# A minibinder against an archaeal DUF4258 domain-containing protein

The binder covered a surface of the archaeal DUF4258 domain-containing protein that had three parts: a sheet bearing aliphatic and aromatic side chains, a helix presenting phenylalanine, histidine and several arginines, and the loops around them. All structures were models, and whether a replacement strengthened, weakened or maintained binding was decided by computation, not measurement.

Target sequence: MLIDKIKEQILLNNYIITFHAHRRMDERGISTEDLVNLILDGSIIEDYPDSRPCPSALIAGRAGWRYCHAVVALCENHLRIITVYWPEDGEWKDNMTRRMN

Starting binder sequence: MKFINLDGKKYAYIQESSSKYVELTIFKITDSGELDIIFRTTFPGQDKDDPFDREEVEQIIKAVQ

Modelled complex:
Amino acid sequence: MLIDKIKEQILLNNYIITFHAHRRMDERGISTEDLVNLILDGSIIEDYPDSRPCPSALIAGRAGWRYCHAVVALCENHLRIITVYWPEDGEWKDNMTRRMN
Amino acid sequence: MKFINLDGKKYAYIQESSSKYVELTIFKITDSGELDIIFRTTFPGQDKDDPFDREEVEQIIKAVQ
């Protein structure tokens, strides 16, 4: 999965925020602006090629002063935002590297 | 495995946990009783401890059908 294609869908405003993602953003205080900014700044840090109907990936990027993570599915003609969350230091080193357990 | 009847059609879903993420899989149950995957996604981070509820699964089913 290519990060440049994901960013292109964001710039074209060609994405859908899923019901689950919207609920989590609301609960976690993450705005649509935060989501857009994290993806446009972002990098793919994990791939989930077995996702259906479309392959998905974990994006890490900055939403202002904080790093933020989003799971996105890249469909042929649009992006689906699966979930968005603030990474926790206990799980992620430097907000990007999953800690070994 | 949990089961959902929605608009006269039958579905099932499971959420499988690991130390890194939870994987949600949703199936459509055919008339012959077979399970066809219609949705699968992986959610790490905070979501791995906050599983999808029935309403969220129903909304996913509506979105992918």

The 65-residue binder laid its fourth strand across target Y48, L58, V71, I82 and Y85, and paired its backbone with that of target R52. The following loop and helix faced target F19, H20, R23, R24 and R28. Each candidate was made from, and compared with, the best design up to that point, called the reference.

## The target's sheet and helix

The first candidate combined P44->W, E55->Y and E56->A. P44, in the fourth strand, sat among target L58, V71 and Y85. Both helix glutamates touched target F19 and paired with R23, while E56 also bonded to target H20 and R24. Predicted affinity fell sharply, and no bound arrangement could be modelled reliably. Tryptophan may have been too bulky for the proline's site, and the helix lost acids facing arginines, but these effects could not be separated.

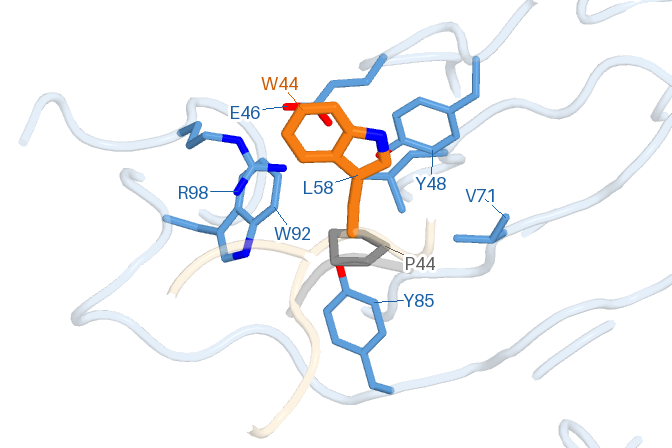
P44->W overlaid on the earlier design's pose, with the old side chain gray, the new one orange, and target E46, Y48, L58, V71, Y85, W92 and R98 blue. The close-ups each come from a single predicted structure, whose polar contacts are dashed; only those that persist from model to model count as bonds in the text.

T42->K changed a fourth-strand threonine that rested against target Y48. The candidate was expected to be a much stronger binder and became the reference. Lysine lay against the same tyrosine. Its longer hydrocarbon stem may have covered the ring better, although the contacts alone did not explain so large a gain.

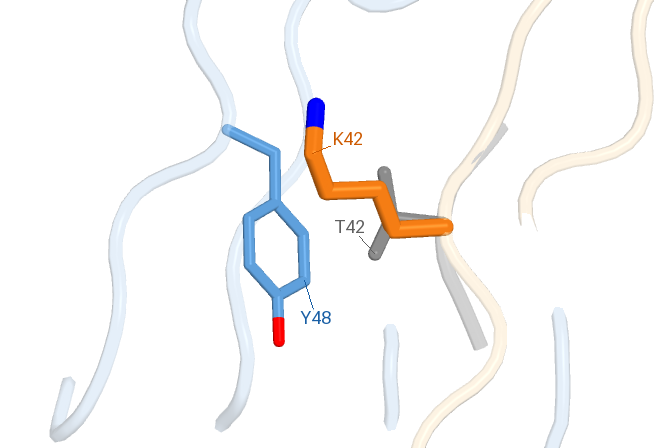
T42->K beside target Y48.

Next came F39->V with E56->F. In the fourth strand, F39 only grazed target R52 and P53, whereas E56 engaged target F19, H20, R23 and R24. Predicted binding was greatly reduced. V39 barely reached target R52, and F56 leaned on target H20 and R23 without the former hydrogen bond or salt bridges. Binder D53 also lost its bridge to target R23. Removing charge pairing at this basic patch was a likely cause, though V39 may have contributed.

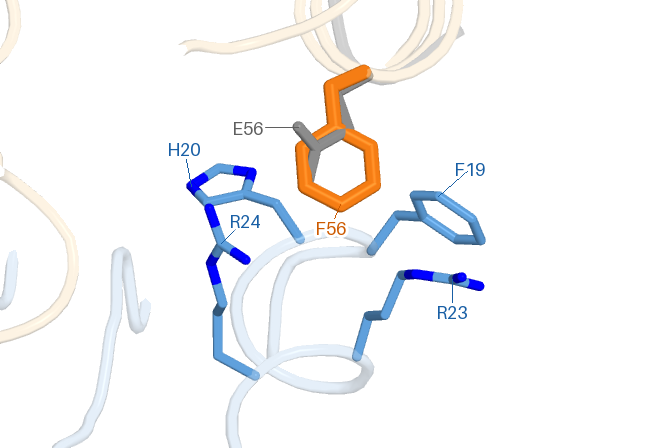
E56->F with target F19, H20, R23 and R24.

## The target's tail and helix face

K20->Y altered a binder loop residue that lay against target R98 and hydrogen-bonded to it through the backbone. Predicted binding was essentially unchanged, so lysine stayed. Tyrosine kept both interactions and also reached target M100 and the backbone of N101. Extra contacts at a chain end, which is often mobile, may have been worth little.

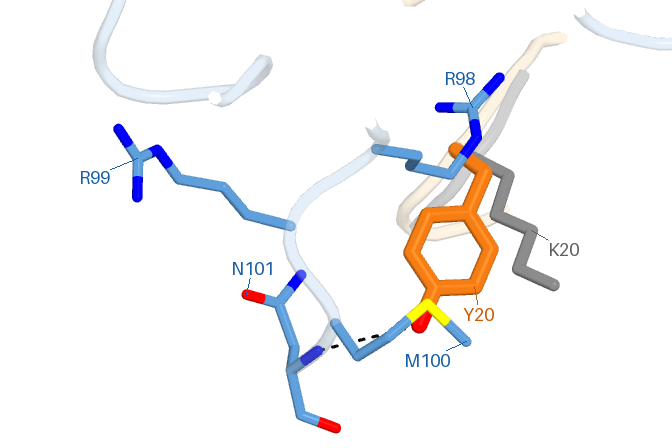
K20->Y with target R98, R99, M100 and N101.

I37->K and E55->I replaced a strand residue touching target R52 and a helix residue touching target F19. This candidate ranked far worse. I55 still met target F19, but K37 found no lasting partner, and binder Q46 lost its hydrogen bond to target R28. Trading a hydrophobic contact for a positive charge near an arginine plausibly hurt, as might the loss of an acid near the basic helix.

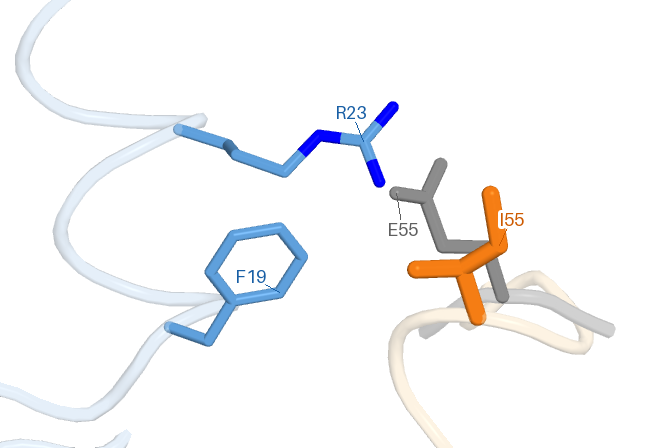
E55->I with target F19 and R23.

E56->D and I60->L both fell in the binder helix. E56 had contacted target F19, H20, R23 and R24, while I60 had no consistent partner. Predicted affinity rose greatly, and both replacements joined K42 in the reference. D56 rested on target H20, hydrogen-bonded to it and paired with target R23, while L60 brushed target T18. Farther off, binder Y21 gained contacts with target E46, Y48 and R98. The shorter acid may have let the binder settle differently while keeping its charge, but neither replacement was tested alone.

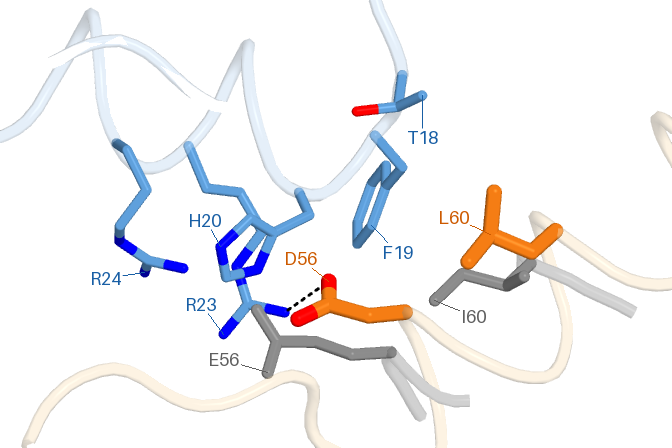
E56->D and I60->L with target T18, F19, H20, R23 and R24.

## Along the binder's fourth strand

S19->D was paired with R40->E. Loop residue S19 scarcely touched target N101. R40 shared a backbone hydrogen bond with target R52 and lay against it despite their like charges. The candidate was expected to be a weaker binder. D19 remained peripheral, and E40 kept the backbone bond and added a salt bridge to target R52, while binder T41 lost contact with target I82. The contacts did not clearly explain the decline, and a new charge pair was no guarantee of improvement.

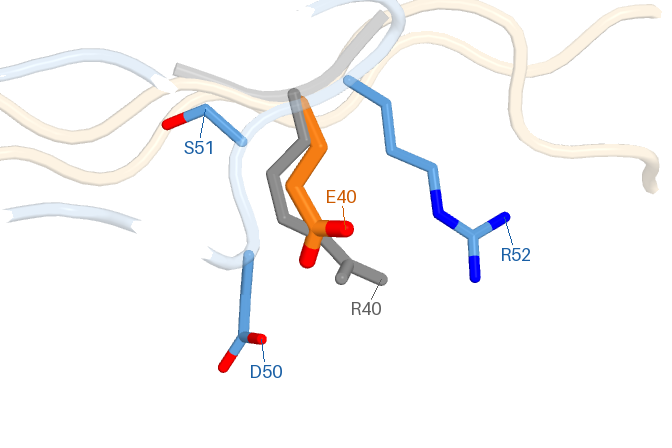
R40->E with target D50, S51 and R52.

Another candidate carried R40->K, E55->D and D56->N, at positions that contacted target R52, target F19, and target H20 and R23, respectively. Predicted affinity fell. K40 preserved the backbone bond and packing, but D55 only skimmed target F19 and R23. N56 touched target F19 and H20 and bonded to the histidine's backbone, with no salt bridge. Since asparagine is close to aspartate in size, the missing charge was a reasonable suspect among the three changes.

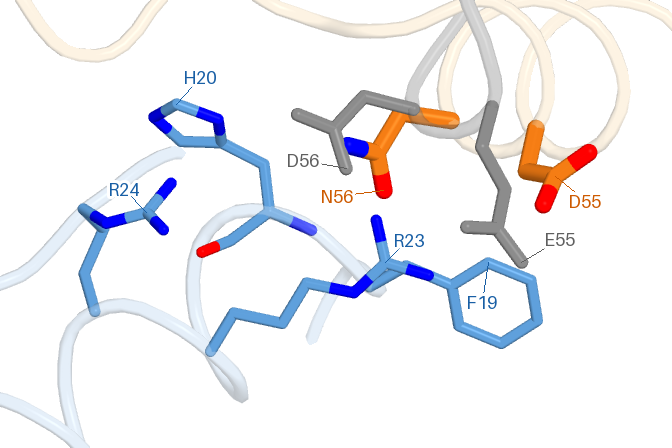
D56->N and E55->D with target F19, H20, R23 and R24.

F43->I, G45->R and D49->S spanned the strand and the following loop. F43 rested on target T83, G45 lightly touched target R98, and D49 had no stable contact. Predicted binding was improved, and all three were carried forward. I43 met target V71 as well as T83, whereas R45 and S49 held no target partner. Binder F39, Q46 and P51 gained contacts with target I82, R28 and H20, respectively. A strand-favoring isoleucine or a reshaped loop could have been responsible.

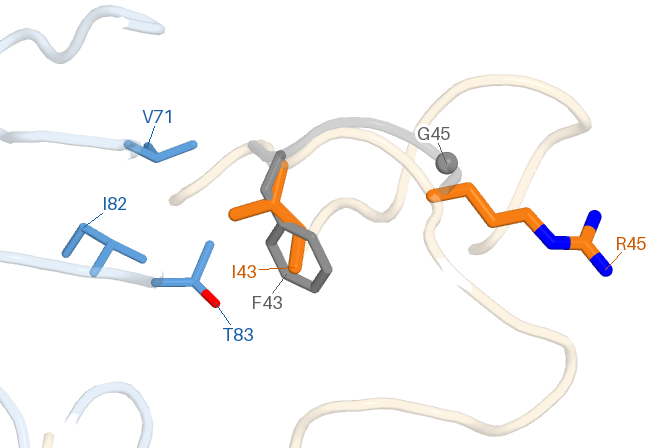
F43->I and G45->R with target V71, I82 and T83.

I37->T, R40->P and I43->F all lay in the fourth strand. I37 and R40 had contacted target R52, and I43 had contacted target V71 and T83. The candidate ranked much worse. F43 kept the same partners, but T37 lost steady contact, and P40 touched target S51 and R52 without the backbone hydrogen bond. Proline lacks an amide hydrogen and distorts strands, so disrupted backbone pairing probably contributed.

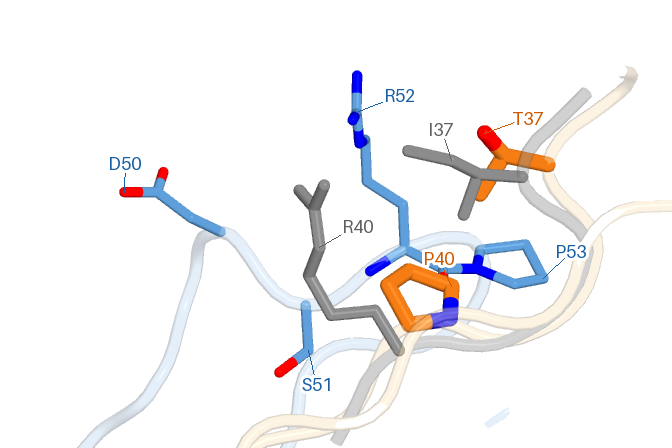
R40->P and I37->T with target D50, S51, R52 and P53.

## Around target H20

In the loop before the binder helix, P51->E and F52->P changed two neighbors of target H20. P51 bonded to it through the backbone, and F52 lay against it. Predicted affinity stayed about level, and the reference was retained. E51 hardly reached the histidine, but P52 still rested on it, suggesting that a smaller nonpolar ring could serve here.

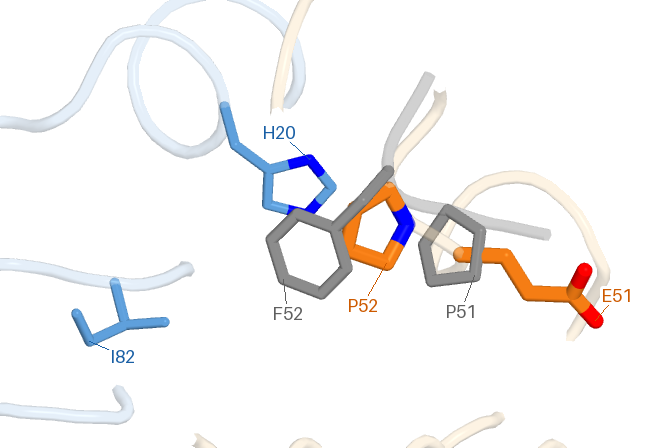
F52->P and P51->E with target H20 and I82.

A63->E lengthened a residue near the end of the binder helix that had only grazed target R80. It ranked about the same and was not adopted. Glutamate reached target T18 and hydrogen-bonded to the backbone of target F19. The cost of drawing a charged group out of water may have offset these contacts.

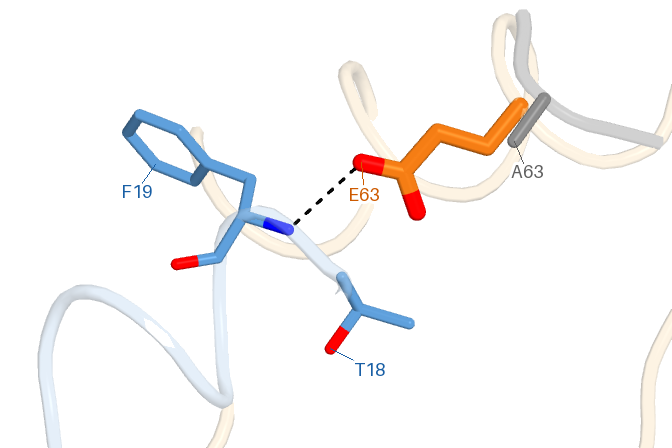
A63->E with target T18 and F19.

D56->K reversed the charge of the residue that, in this reference, bonded to target H20 and paired with both R23 and R24. Predicted binding was severely reduced, and the binder could not be placed with confidence. Repulsion from the arginines and loss of the salt bridges were the likely reasons. As a lone replacement, it tied the effect directly to position 56.

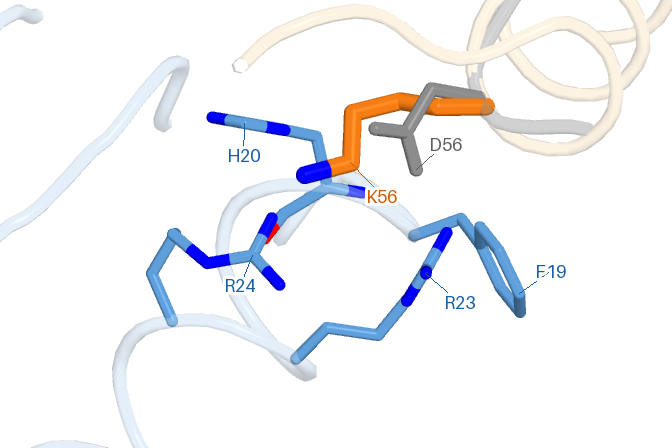
D56->K overlaid on the earlier design's pose, with target F19, H20, R23 and R24.

F52->N put a small amide in place of the ring lying against target H20. The candidate was expected to be a weaker binder. Asparagine still touched the histidine and even hydrogen-bonded to it, but binder Y21, F39 and Q46 lost contacts elsewhere. Taken with the tolerated proline, this suggested that nonpolar character mattered more here than size or an added hydrogen bond.

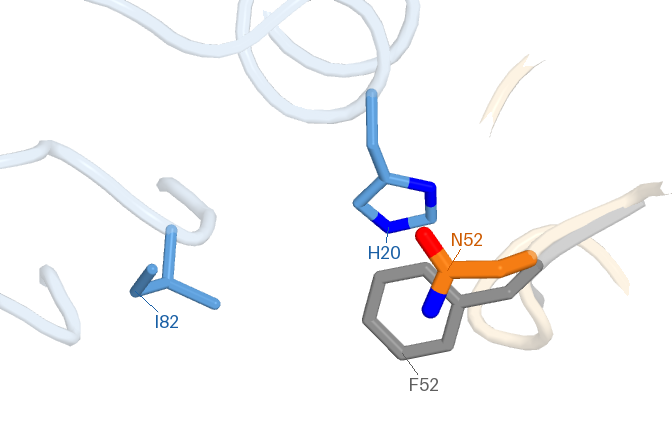
F52->N with target H20 and I82.

## The edge near target E46 and R98

Y21->L, F39->D and R40->K came together. Y21, in the third strand, hydrogen-bonded to target E46 and lay against E46, Y48 and R98. F39 touched target I82, and R40 touched target R52. Predicted affinity dropped. L21 retained only target Y48, D39 left target I82, and K40 kept just its backbone bond. Thinner packing at all three sites probably outweighed the salt bridges gained elsewhere.

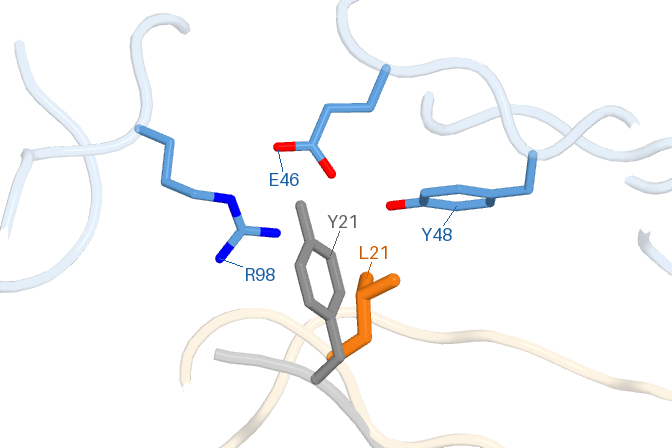
Y21->L with target E46, Y48 and R98.

K20->Q, P51->H and A63->Y were spread across the interface. K20 rested on target R98, the P51 backbone bonded to target H20, and A63 barely met target R80. Predicted binding was about unchanged, leaving the reference in place. Q20 bonded to target R98 and R99, Y63 reached target I16, T18 and F19, and H51 only brushed target H20 and R24. Gains and losses may have cancelled, though earlier candidates also suggested that these positions were permissive.

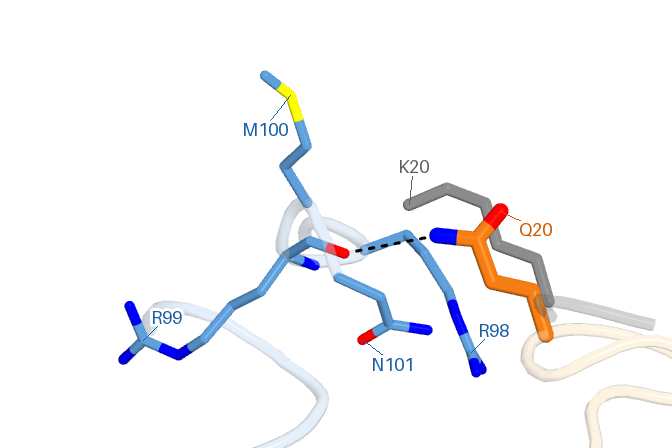
K20->Q with target R98, R99, M100 and N101.

Y21->R and D56->L replaced the tyrosine against target E46, Y48 and R98 and the acid against target H20, R23 and R24. This candidate ranked far worse and yielded no trustworthy model of the complex. Leucine could not supply the aspartate's polar bonds, which fitted the other results at position 56, although losing the tyrosine may have added to the cost.

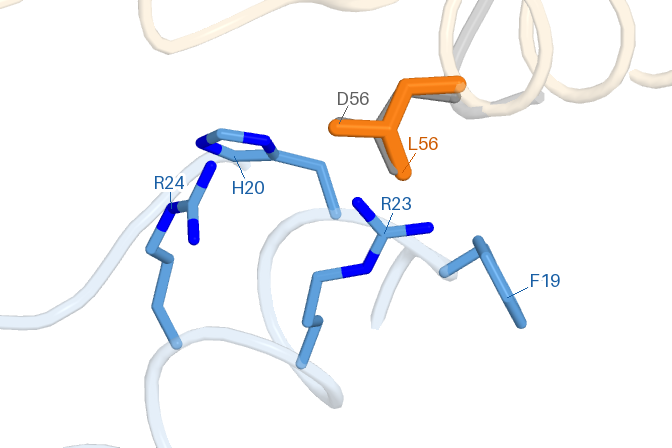
D56->L overlaid on the earlier design's pose, with target F19, H20, R23 and R24.

## The whole interface

The best design carried T42->K, F43->I, G45->R, D49->S, E56->D and I60->L. It ranked far better than the start, and its interface was predicted with confidence.

Final binder sequence: MKFINLDGKKYAYIQESSSKYVELTIFKITDSGELDIIFRTKIPRQDKSDPFDREDVEQLIKAVQ

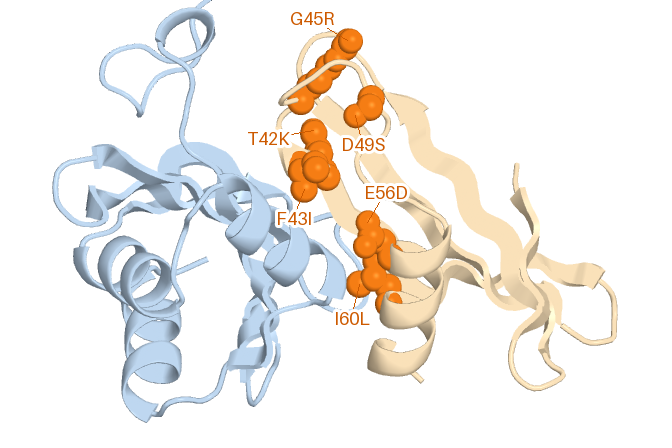
The final complex, with the target pale blue, the binder pale orange and the side chains that differ from the start as orange spheres.

Against the target's helix, the predictions favored an acid at binder position 56, facing target H20, R23 and R24, with the best result from aspartate accompanied by L60. Every candidate without that acid ranked worse, although only lysine was tested alone. Nearby, they favored a nonpolar residue at position 52 against target H20.

Across the sheet, the clearest preference was for lysine over threonine at binder position 42, against target Y48. Evidence from combined replacements supported Y21 near target E46, hydrophobic I37, F39 and I43, a compact P44, and an R40 that both lay against target R52 and paired with its backbone.

The predictions argued against positive or neutral residues at binder position 56 and, less directly, against proline at 40, polar residues at 37 and tryptophan at 44. Binder positions 20, 51 and 63 accepted varied side chains, but added contacts with the target's tail or around target T18 brought no clear rise in predicted affinity.